Edits to a nanobody modelled against glutathione S-transferase GstB

The starting design is a nanobody (VHH) that sits on GstB from Alphaproteobacteria mainly through its CDR3 loop, with a smaller contribution from CDR2. All structures and binding effects here are predicted and may be mistaken. Residues are numbered sequentially along each chain, not by an antibody scheme.

Target sequence: MMRVWGRKSSSNVQKVLWALEELGQSYEHEIVGGIYGGKDRVEYASKTPTKLVPVLEDGDLAIWESHSILRYLARKFPDSEIGIDSNRTEAEINCWIDYNSSAFQPALIGLFWELVRTPSAQRSKANEEKNYKALIAASAIVSEQLQNKDFLLGSFSIADIALGTLMYRMRDVAPNLAGTPPLTRWYDRLLERPGYTKFVTTSYEELRAKD

Starting design: EVQLVESGGGLVQAGDSLRLSCTASGRSISGDYVAWFRQAPGKEREFVSVIQVAIGKTDYADSVRGRFSISADSAKNTVYLQMNSLKPEDTAVYYCAVIEADDPFDPERAAHYEHWGQGTQVTVSS

In silico complex, binder last:
């Protein structure tokens, strides 16, 4: 039996819940973090050195870092649609997931923090512009890849889960960038996935800063 | 509700060292980011240093890098700022602040921190 730890409003937790839905896997879901607290519970705290969300338990194994969890699941189910069954597929997935970690997600989440999680009187135009500029560069690379492909690797994979999870929020905070034709076509395909609509396109109003 | 108390401030000469403490009560800070900010008279509050307590990952403002060192003692629920080679420009009220972040965020933005101490004065005379 697998167990997922983390609040549903975390985009990183959403990646894992979406992946488990794609795999048809049952799991228990324990809410921790943010306004829900619970990070001092020994059942959670003993399973992660960073005390961040998500954490996946699979029997005696505890895995932290959402992208590590995605890779674990893809290798555990190599014959699944999102499975990894070759060094080539793994290398291609890792390019996109590592790029997400180094560029795409930091830019998007930085903008999201500024526009959603920072009280309006305390927002920094310079910080907003810095993150938006970084997002222009990162999304152009993603958009170019998607010009002639349905998904980042051609077929649906955990690369699409890792980056695609961020598109729902990107459409709110950067609609002009998210609305380009390749990204719109990709987003429309992601919306066809039940796991996306079930876990990703959900409210994050609990994260919104009070004015 | 977490409460933060800073201590260790004082009047020192340029070139001296001081160690500040930020002790938390009400809950454990082992899952938190804890930062030091400072505010000189007539200036905005500025970032000094941050530690992600669980892993000991640290960062510093350029103006203090190499002179200041942040550390945590989770057993004492306390974060320290060791300030070496103090300059008159370091004169400020020093505040600690905490956030329980479970996603990446910008640790240099004071607006992102949830709880603050009342501050401790550091005065560095020339």
């Amino acid at each position: 039996m697998m167990r997922v730890w983390g609040r549903k409003s975390s985009s990183n937790v959403q990646k894992v819940l979406w992946a488990l839905e794609e795999l048809g896997q049952s799991y228990e879901h324990e809410i921790v973090g943010g306004i829900y607290g619970g990070k001092d519970r020994v059942e959670y705290a003993s399973k992660t050195p960073t005390k961040l969300v998500p954490v996946l338990e699979d029997g005696d194994l505890a895995i932290w870092e959402s992208h590590s969890i995605l890779r674990y699941l893809a290798r555990k189910f190599p014959d699944s649609e999102i499975g990894i069954d070759s060094n080539r597929t793994e290398a291609e997935i890792n390019c996109w997931i590592d790029y997400n970690s180094s560029a795409f997600q930091p830019a998007l989440i930085g903008l999201f923090w500024e526009l959603v999680r920072t009280p309006s009187a305390q927002r920094s135009k310079a910080n907003e512009e810095k993150n938006y500029k970084a997002l222009i560069a990162a999304s152009a690379i993603v958009s170019e890849q998607l010009q002639n492909k349905d998904f980042l690797l051609g077929s649906f994979s955990i690369a699409d889960i890792a980056l695609g999870t961020l598109m729902y929020r990107m459409r709110d905070v950067a609609p002009n960038l998210a609305g380009t034709p390749p990204l719109t076509r990709w987003y429309d395909r992601l919306l066809e996935r039940p796991g996306y609509t079930k876990f990703v396109t959900t409210s994050y109003e609990e994260l919104r800063a009070k004015d | 509700e977490v409460q933060l108390v800073e201590s260790g401030g004082g009047l020192v000469q340029a070139g001296d060292s001081l160690r500040l403490s930020c002790t938390a009560s009400g809950r454990s800070i082992s899952g938190d980011y804890v930062a030091w900010f400072r505010q000189a008279p007539g200036k905005e509050r500025e970032f000094v240093s941050v530690i992600q307590v669980a892993i000991g990952k640290t960062d510093y403002a350029d103006s203090v890098r190499g002179r200041f060192s942040i550390s945590a003692d989770s057993a004492k629920n306390t974060v320290y700022l060791q300030m070496n080679s103090l300059k008159p420009e370091d004169t400020a009220v020093y505040y600690c602040a905490v956030i329980e972040a479970d996603d990446p965020f910008d640790p240099e933005r004071a607006a992102h921190y949830e709880h603050w101490g009342q501050g401790t004065q550091v005065t560095v005379s020339s």

In CDR3, Asp102 and Asp103 form salt bridges with target Arg7, and Glu100 rests against target Lys39. Further along the loop, Phe105 and His112 pack against target Trp113, a helix residue, while Pro104 hydrogen-bonds to it through the backbone. Binder Arg109 pairs with target Glu114, and binder Ala111 lies on target Gln122. In CDR2, Ala54 and Ile55 cover the target loop around Thr50. Each round edits the best design so far and is compared with it.

Round 1 makes the edit His112Leu in CDR3, and the variant ranks far worse. The histidine lies against target Trp113 and hydrogen-bonds to target Thr118. Leucine offers neither a ring nor a polar group, which may explain the loss, although the variant cannot be placed reliably enough to tell.

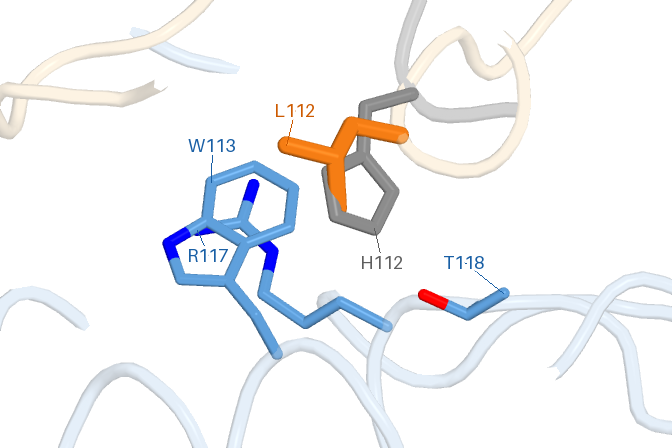
His112Leu near target Trp113, Arg117 and Thr118, with the old side chain gray, the new one orange and target residues blue. Each close-up shows one of several predicted models, with close polar atoms joined by dashes; a bond that most other predictions lack is treated as absent in the text.

Round 2 tries Arg109Leu, also in CDR3, which is inferior by the score. Arginine forms a salt bridge with target Glu114 and a hydrogen bond to the backbone of target Gln122. Leucine can make neither and only grazes target Asn127. Binder His112 also loses its bond to target Thr118, so the effect appears to spread along the loop.

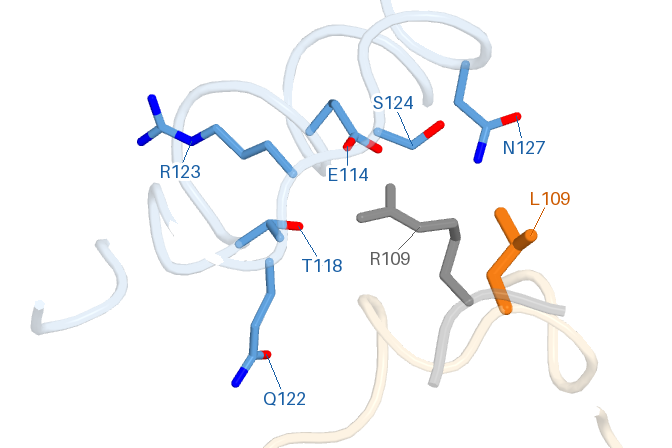
Arg109Leu near target Glu114, Gln122 and Asn127.

In round 3, Arg109His is expected to give a weaker binder. No dependable pose emerges. Histidine is polar but shorter than arginine and mostly uncharged, so it probably cannot serve both Glu114 and the Gln122 backbone on the target.

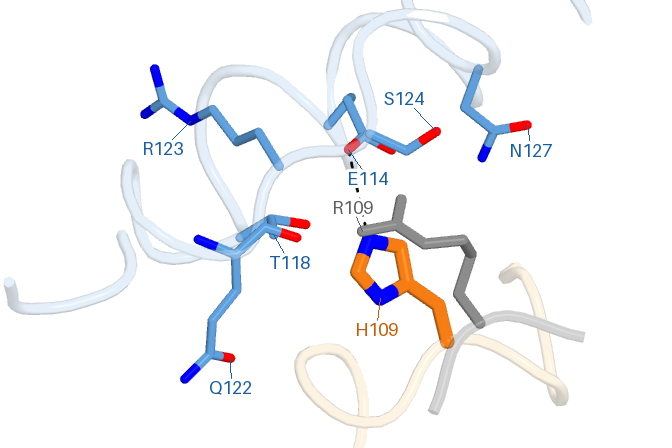
Arg109His near target Glu114 and Gln122.

Round 4 combines Ile99Phe and Glu100Asp in CDR3, and the pair ranks better. Phe99 packs against target Trp113, which isoleucine hardly reached, and the shorter Asp100 turns simple contact with target Lys39 into a salt bridge. The backbones of binder Ala101 and Asp102 gain hydrogen bonds to target Lys39 and Val53, respectively, while binder Pro104 loses its bond to target Trp113. The gain cannot be assigned to either edit alone, and both are carried forward.

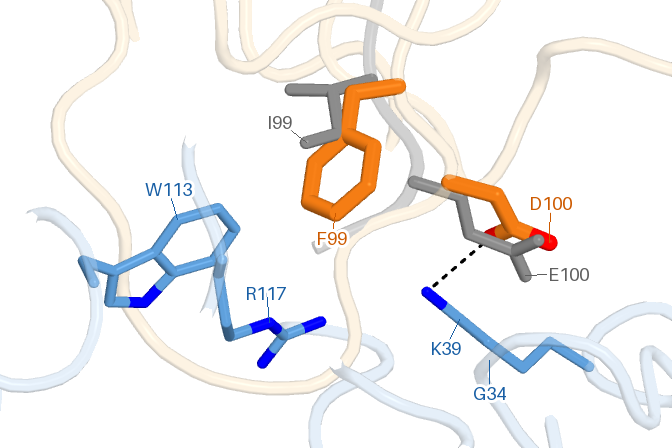
Ile99Phe and Glu100Asp near target Lys39 and Trp113.

Arg109Asn, in round 5, is predicted to destabilize the complex greatly. The links to target Glu114 and Gln122 give way to a faint contact with target Asn127. Asparagine can donate hydrogen bonds, but it seems to lack the reach and charge that this site favors.

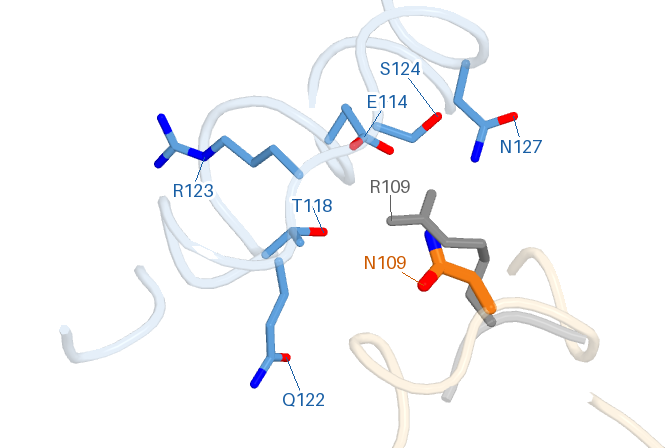
Arg109Asn near target Glu114, Gln122 and Asn127.

Round 6 pairs Ala54Gln in CDR2 with Asp100Asn, and the ranking is about the same. Gln54 rests on target Lys51 as alanine did. Asn100 holds target Lys39 by a hydrogen bond instead of a salt bridge, and binder Asp103 gains a salt bridge with target Arg117. These changes may offset one another. Neither edit is kept.

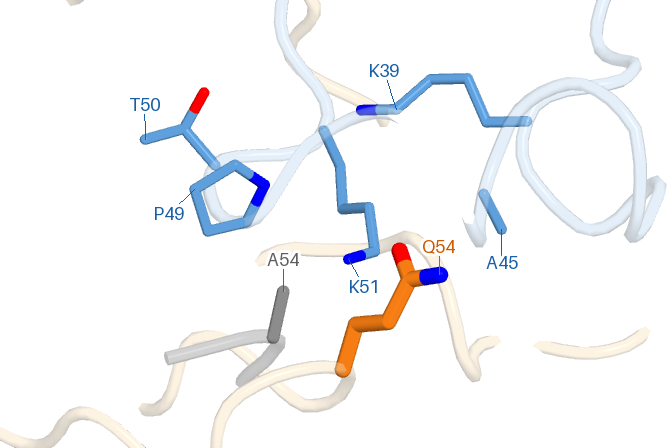
Ala54Gln near target Thr50 and Lys51.

With Asp103Ser and Ala111Ser, both in CDR3, round 7 is far inferior by the score. In the best design so far, Asp103 pairs with target Arg7 and hydrogen-bonds to target Ser10 and Asn12, while Ala111 lies against target Gln122. The variant has no reliable pose. Removing the acid beside an arginine is a plausible cause, but the two edits are not separated.

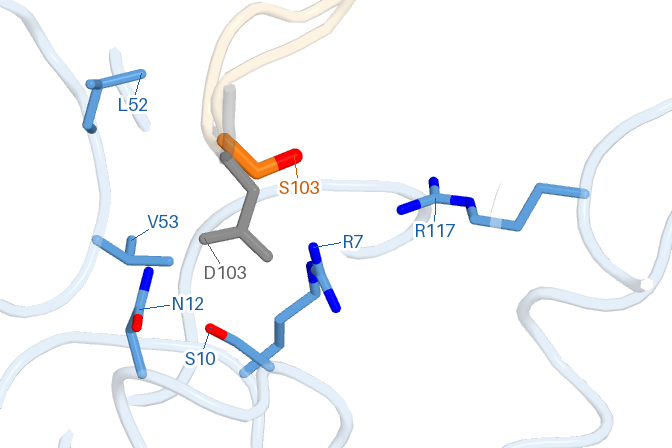
Asp103Ser near target Arg7, Ser10 and Asn12.

Round 8 lengthens two acids through Asp100Glu and Asp103Glu, leaving the score essentially unchanged. Glu100 returns to plain contact with target Lys39. Glu103 preserves the salt bridge to target Arg7 and the hydrogen bond to target Ser10, though not the one to Asn12. In this setting, position 103 appears to tolerate extra length when the charge remains. The edits are not carried forward.

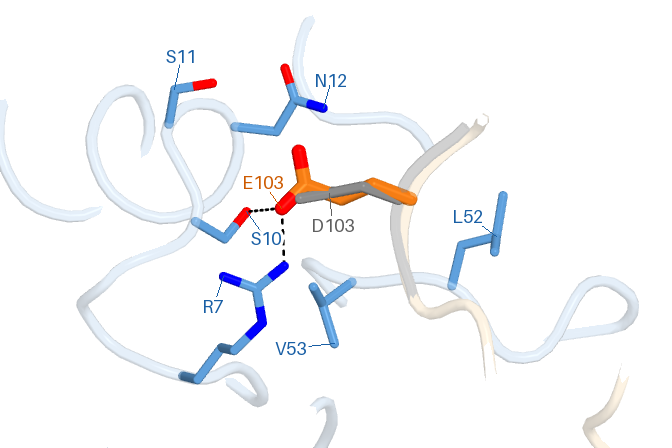
Asp103Glu near target Arg7, Ser10 and Asn12.

Round 9 applies the same lengthening in between, Asp102Glu, and the variant is expected to be a much weaker binder. Glutamate retains the packing, the salt bridge to target Arg7 and the hydrogen bond to the backbone of target Gly34. However, the backbone-to-backbone bond with target Val53 disappears, as does the bond from binder Gly31 in CDR1 to target Lys39, while binder Pro104 regains its bond to target Trp113. The extra methylene may displace the loop, although these modest changes do not fully explain so large a loss.

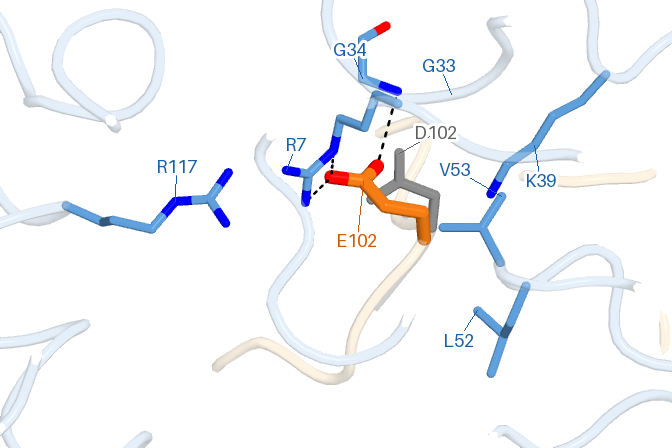
Asp102Glu near target Arg7, Gly34 and Val53.

In round 10, Arg109Tyr ranks far worse. Tyrosine does find partners on the target, packing on Asn127 and hydrogen-bonding to the Ser124 backbone, but it gives up Glu114 and Gln122. Together with leucine, histidine and asparagine, it suggests that neither bulk nor polarity substitutes for a long, positively charged side chain here.

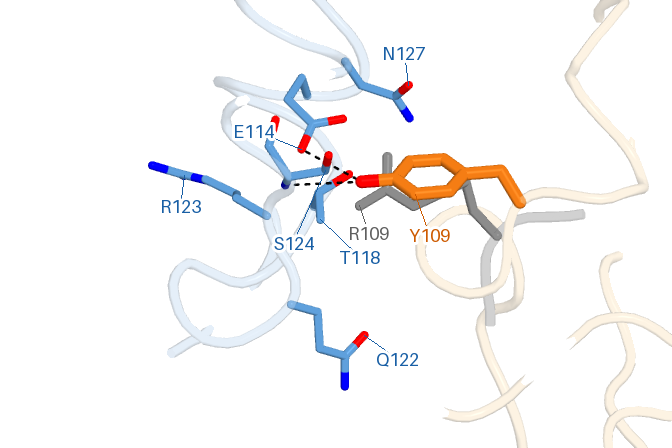
Arg109Tyr near target Glu114, Ser124 and Asn127.

Round 11 introduces Phe105Lys in CDR3, which is predicted to stabilize the complex. Lysine still packs against target Trp113 and also reaches target Gly110. Its hydrocarbon stem and positive tip both suit an aromatic ring, which may contribute to the gain.

The interface shifts elsewhere too. Binder Ser28 in CDR1 meets target Asp40, and binder Asp100 packs on target Gly34 and bonds to its backbone, while binder Gly31 and Ala101 lose their bonds to target Lys39. Binder Asp102 moves away from target Arg7, now pairing with Lys39, packing on Leu52 and Val53, and bonding to the Val53 backbone. Lys105 is carried forward.

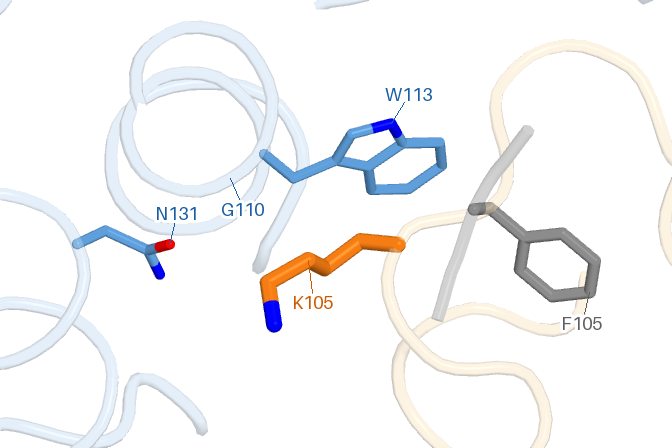
Phe105Lys near target Gly110 and Trp113.

Gly31Asp and Asp102Glu together, in round 12, are far inferior by the score. Gly31 only brushes target Lys39 and Lys51, whereas Asp102 is closely engaged with target Lys39, Leu52 and Val53. The variant's placement is uncertain, so any benefit of an acid near those lysines cannot be judged. Asp102Glu was costly alone and may account for this result as well.

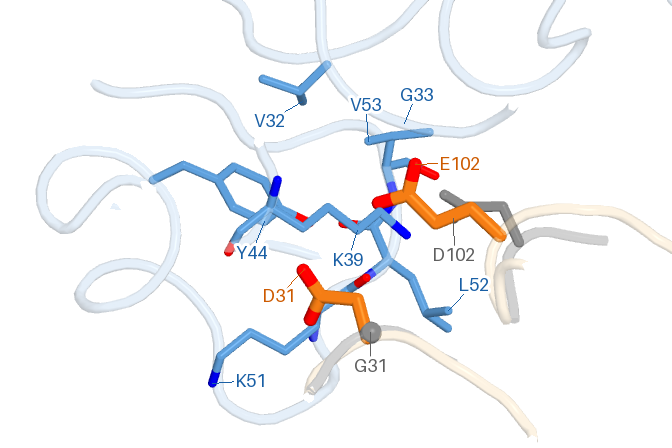
Gly31Asp and Asp102Glu near target Lys39, Lys51 and Val53, with the variant laid onto the earlier design's pose.

Round 13 tests Lys105Asp with His112Trp, and a much weaker binder is expected. Both original residues pack on target Trp113, and the variant yields no trustworthy pose. A short acid is a poor partner for an aromatic face, and tryptophan may be too large to reproduce the histidine's bond to target Thr118. Either edit could be responsible.

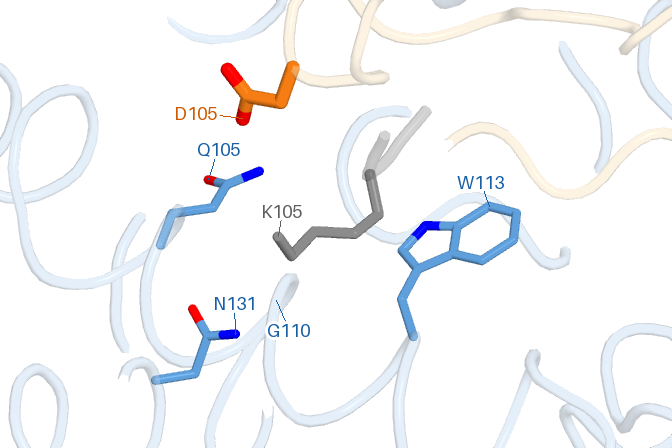
Lys105Asp near target Gly110 and Trp113, with the variant laid onto the earlier design's pose.

In round 14, Ile55Leu in CDR2 and Lys105Ile are predicted to destabilize the complex substantially. Leu55 keeps the contact with target Thr50, and Ile105 stays on target Trp113 but no longer reaches Gly110. Binder Asp102 returns to target Arg7, losing its packing on Leu52 and its bond to the Val53 backbone. This partial reversal of round 11 points toward position 105, though the edit at 55 cannot be excluded.

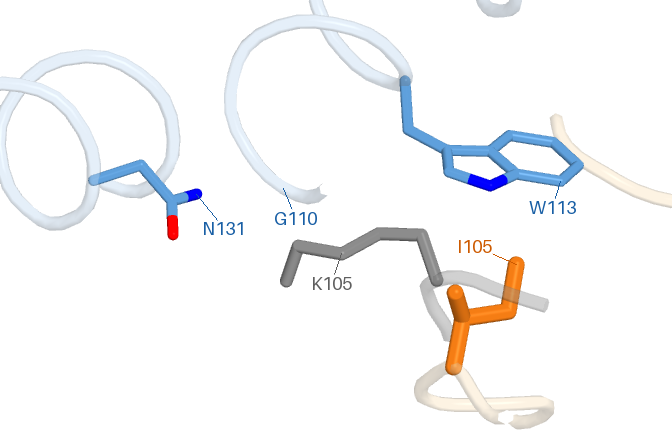
Lys105Ile near target Gly110 and Trp113.

Round 15, with Asp103Glu and His112Lys, ranks far worse and gives no reliable pose. Asp103 at this stage only skims target Arg7 and Trp113, while His112 still holds target Trp113 and Thr118. Because glutamate at 103 was tolerated in an earlier setting, replacing the histidine ring with a flexible chain is the likelier cause.

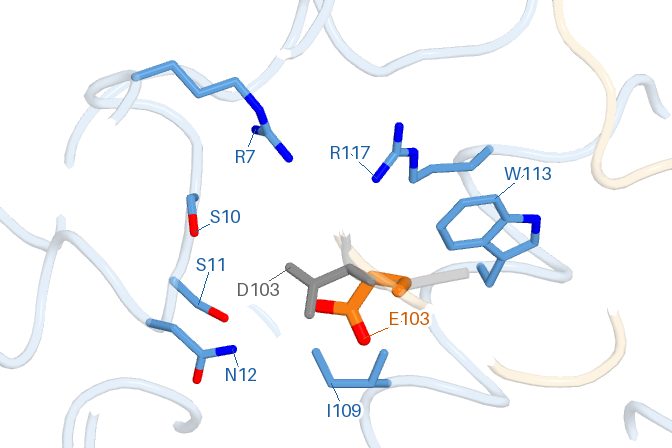
Asp103Glu near target Arg7, Trp113 and Arg117.

Round 16 combines Asp100Ser and Ala111Leu, and the result is far inferior by the score. Asp100 engages target Lys39 and Gly34, and Ala111 lies on target Gln122. Serine removes a charge and leucine may crowd a close contact, but without a dependable pose neither explanation is established.

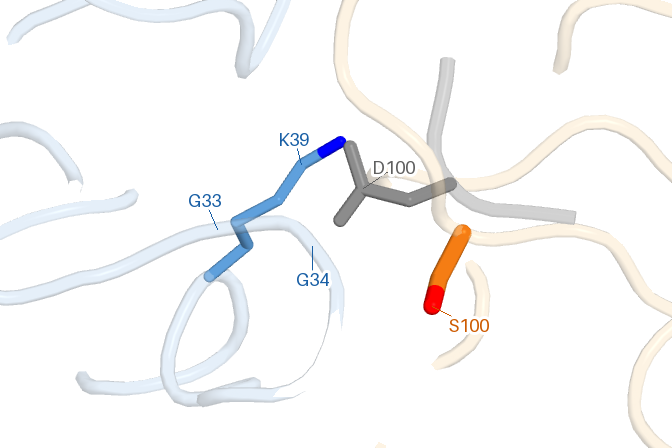
Asp100Ser near target Gly33, Gly34 and Lys39.

His112Tyr, in round 17, is expected to be a much weaker binder. Tyrosine maintains the packing on target Trp113 but loses the hydrogen bond to target Thr118. Binder Asp102 again pairs with target Arg7 and gives up Leu52 and the Val53 backbone. An aromatic ring alone therefore seems insufficient at 112, where histidine supplies both packing and a well-placed polar atom.

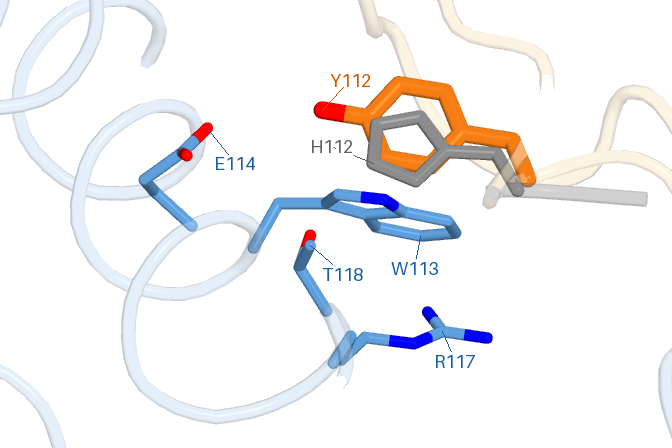
His112Tyr near target Trp113 and Thr118.

Round 18 makes the edit Phe99Val, which ranks better and is kept. Valine gives up the phenylalanine's packing on target Trp113 and has no persistent target contact, while binder Ser30 in CDR1 comes to rest on target Lys51. The contacts do not readily explain the gain. A smaller side chain may let CDR3 settle more favorably, and the ring at 99 appears dispensable.

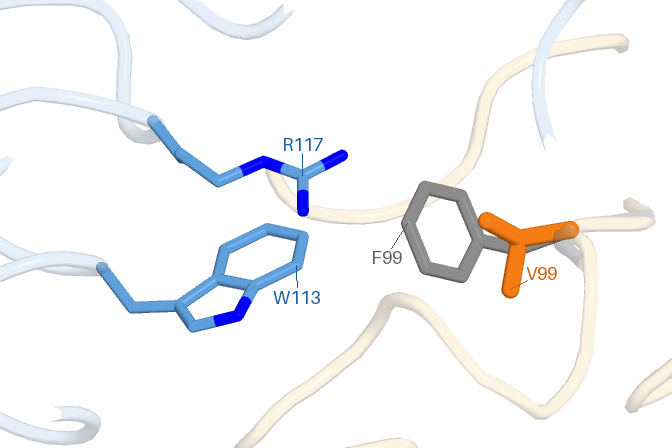
Phe99Val near target Trp113 and Arg117.

This variant is the best design overall. It carries Ile99Val, Glu100Asp and Phe105Lys relative to the start, ranks far better than the starting design and has a confidently predicted interface.

Final design: EVQLVESGGGLVQAGDSLRLSCTASGRSISGDYVAWFRQAPGKEREFVSVIQVAIGKTDYADSVRGRFSISADSAKNTVYLQMNSLKPEDTAVYYCAVVDADDPKDPERAAHYEHWGQGTQVTVSS

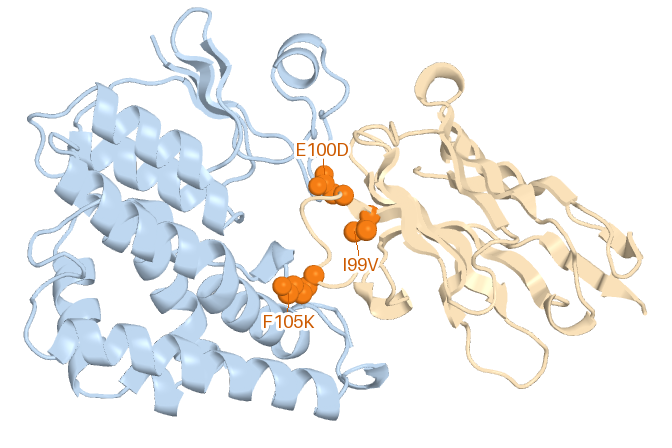
The whole final complex, with the target pale blue, the binder pale orange and the side chains that differ from the start shown as orange spheres.

The predictions favor a CDR3 that brings acids to the target's basic residues. In the final model, binder Asp100 and Asp102 pair with target Lys39 and bond to the backbones of target Gly34 and Val53, while binder Asp103 pairs with target Arg7 and Arg117. Position 102 favors the short aspartate, whereas 100 and 103 appear more tolerant of similar side chains. Around target Trp113, the predictions favor lysine at binder position 105, histidine at 112 to reach Thr118 as well, and valine over phenylalanine at 99. Binder position 109 favors arginine, which spans target Glu114 and the Gln122 backbone. CDR1 and CDR2 add packing on target Asp40, Thr50 and Lys51.

The edits to avoid, by these predictions, are replacing Arg109 or His112 and lengthening Asp102. Serine at 100 or 103, aspartate or isoleucine at 105, and side chains larger than alanine at 111 also warrant caution, although each was tested only alongside another edit.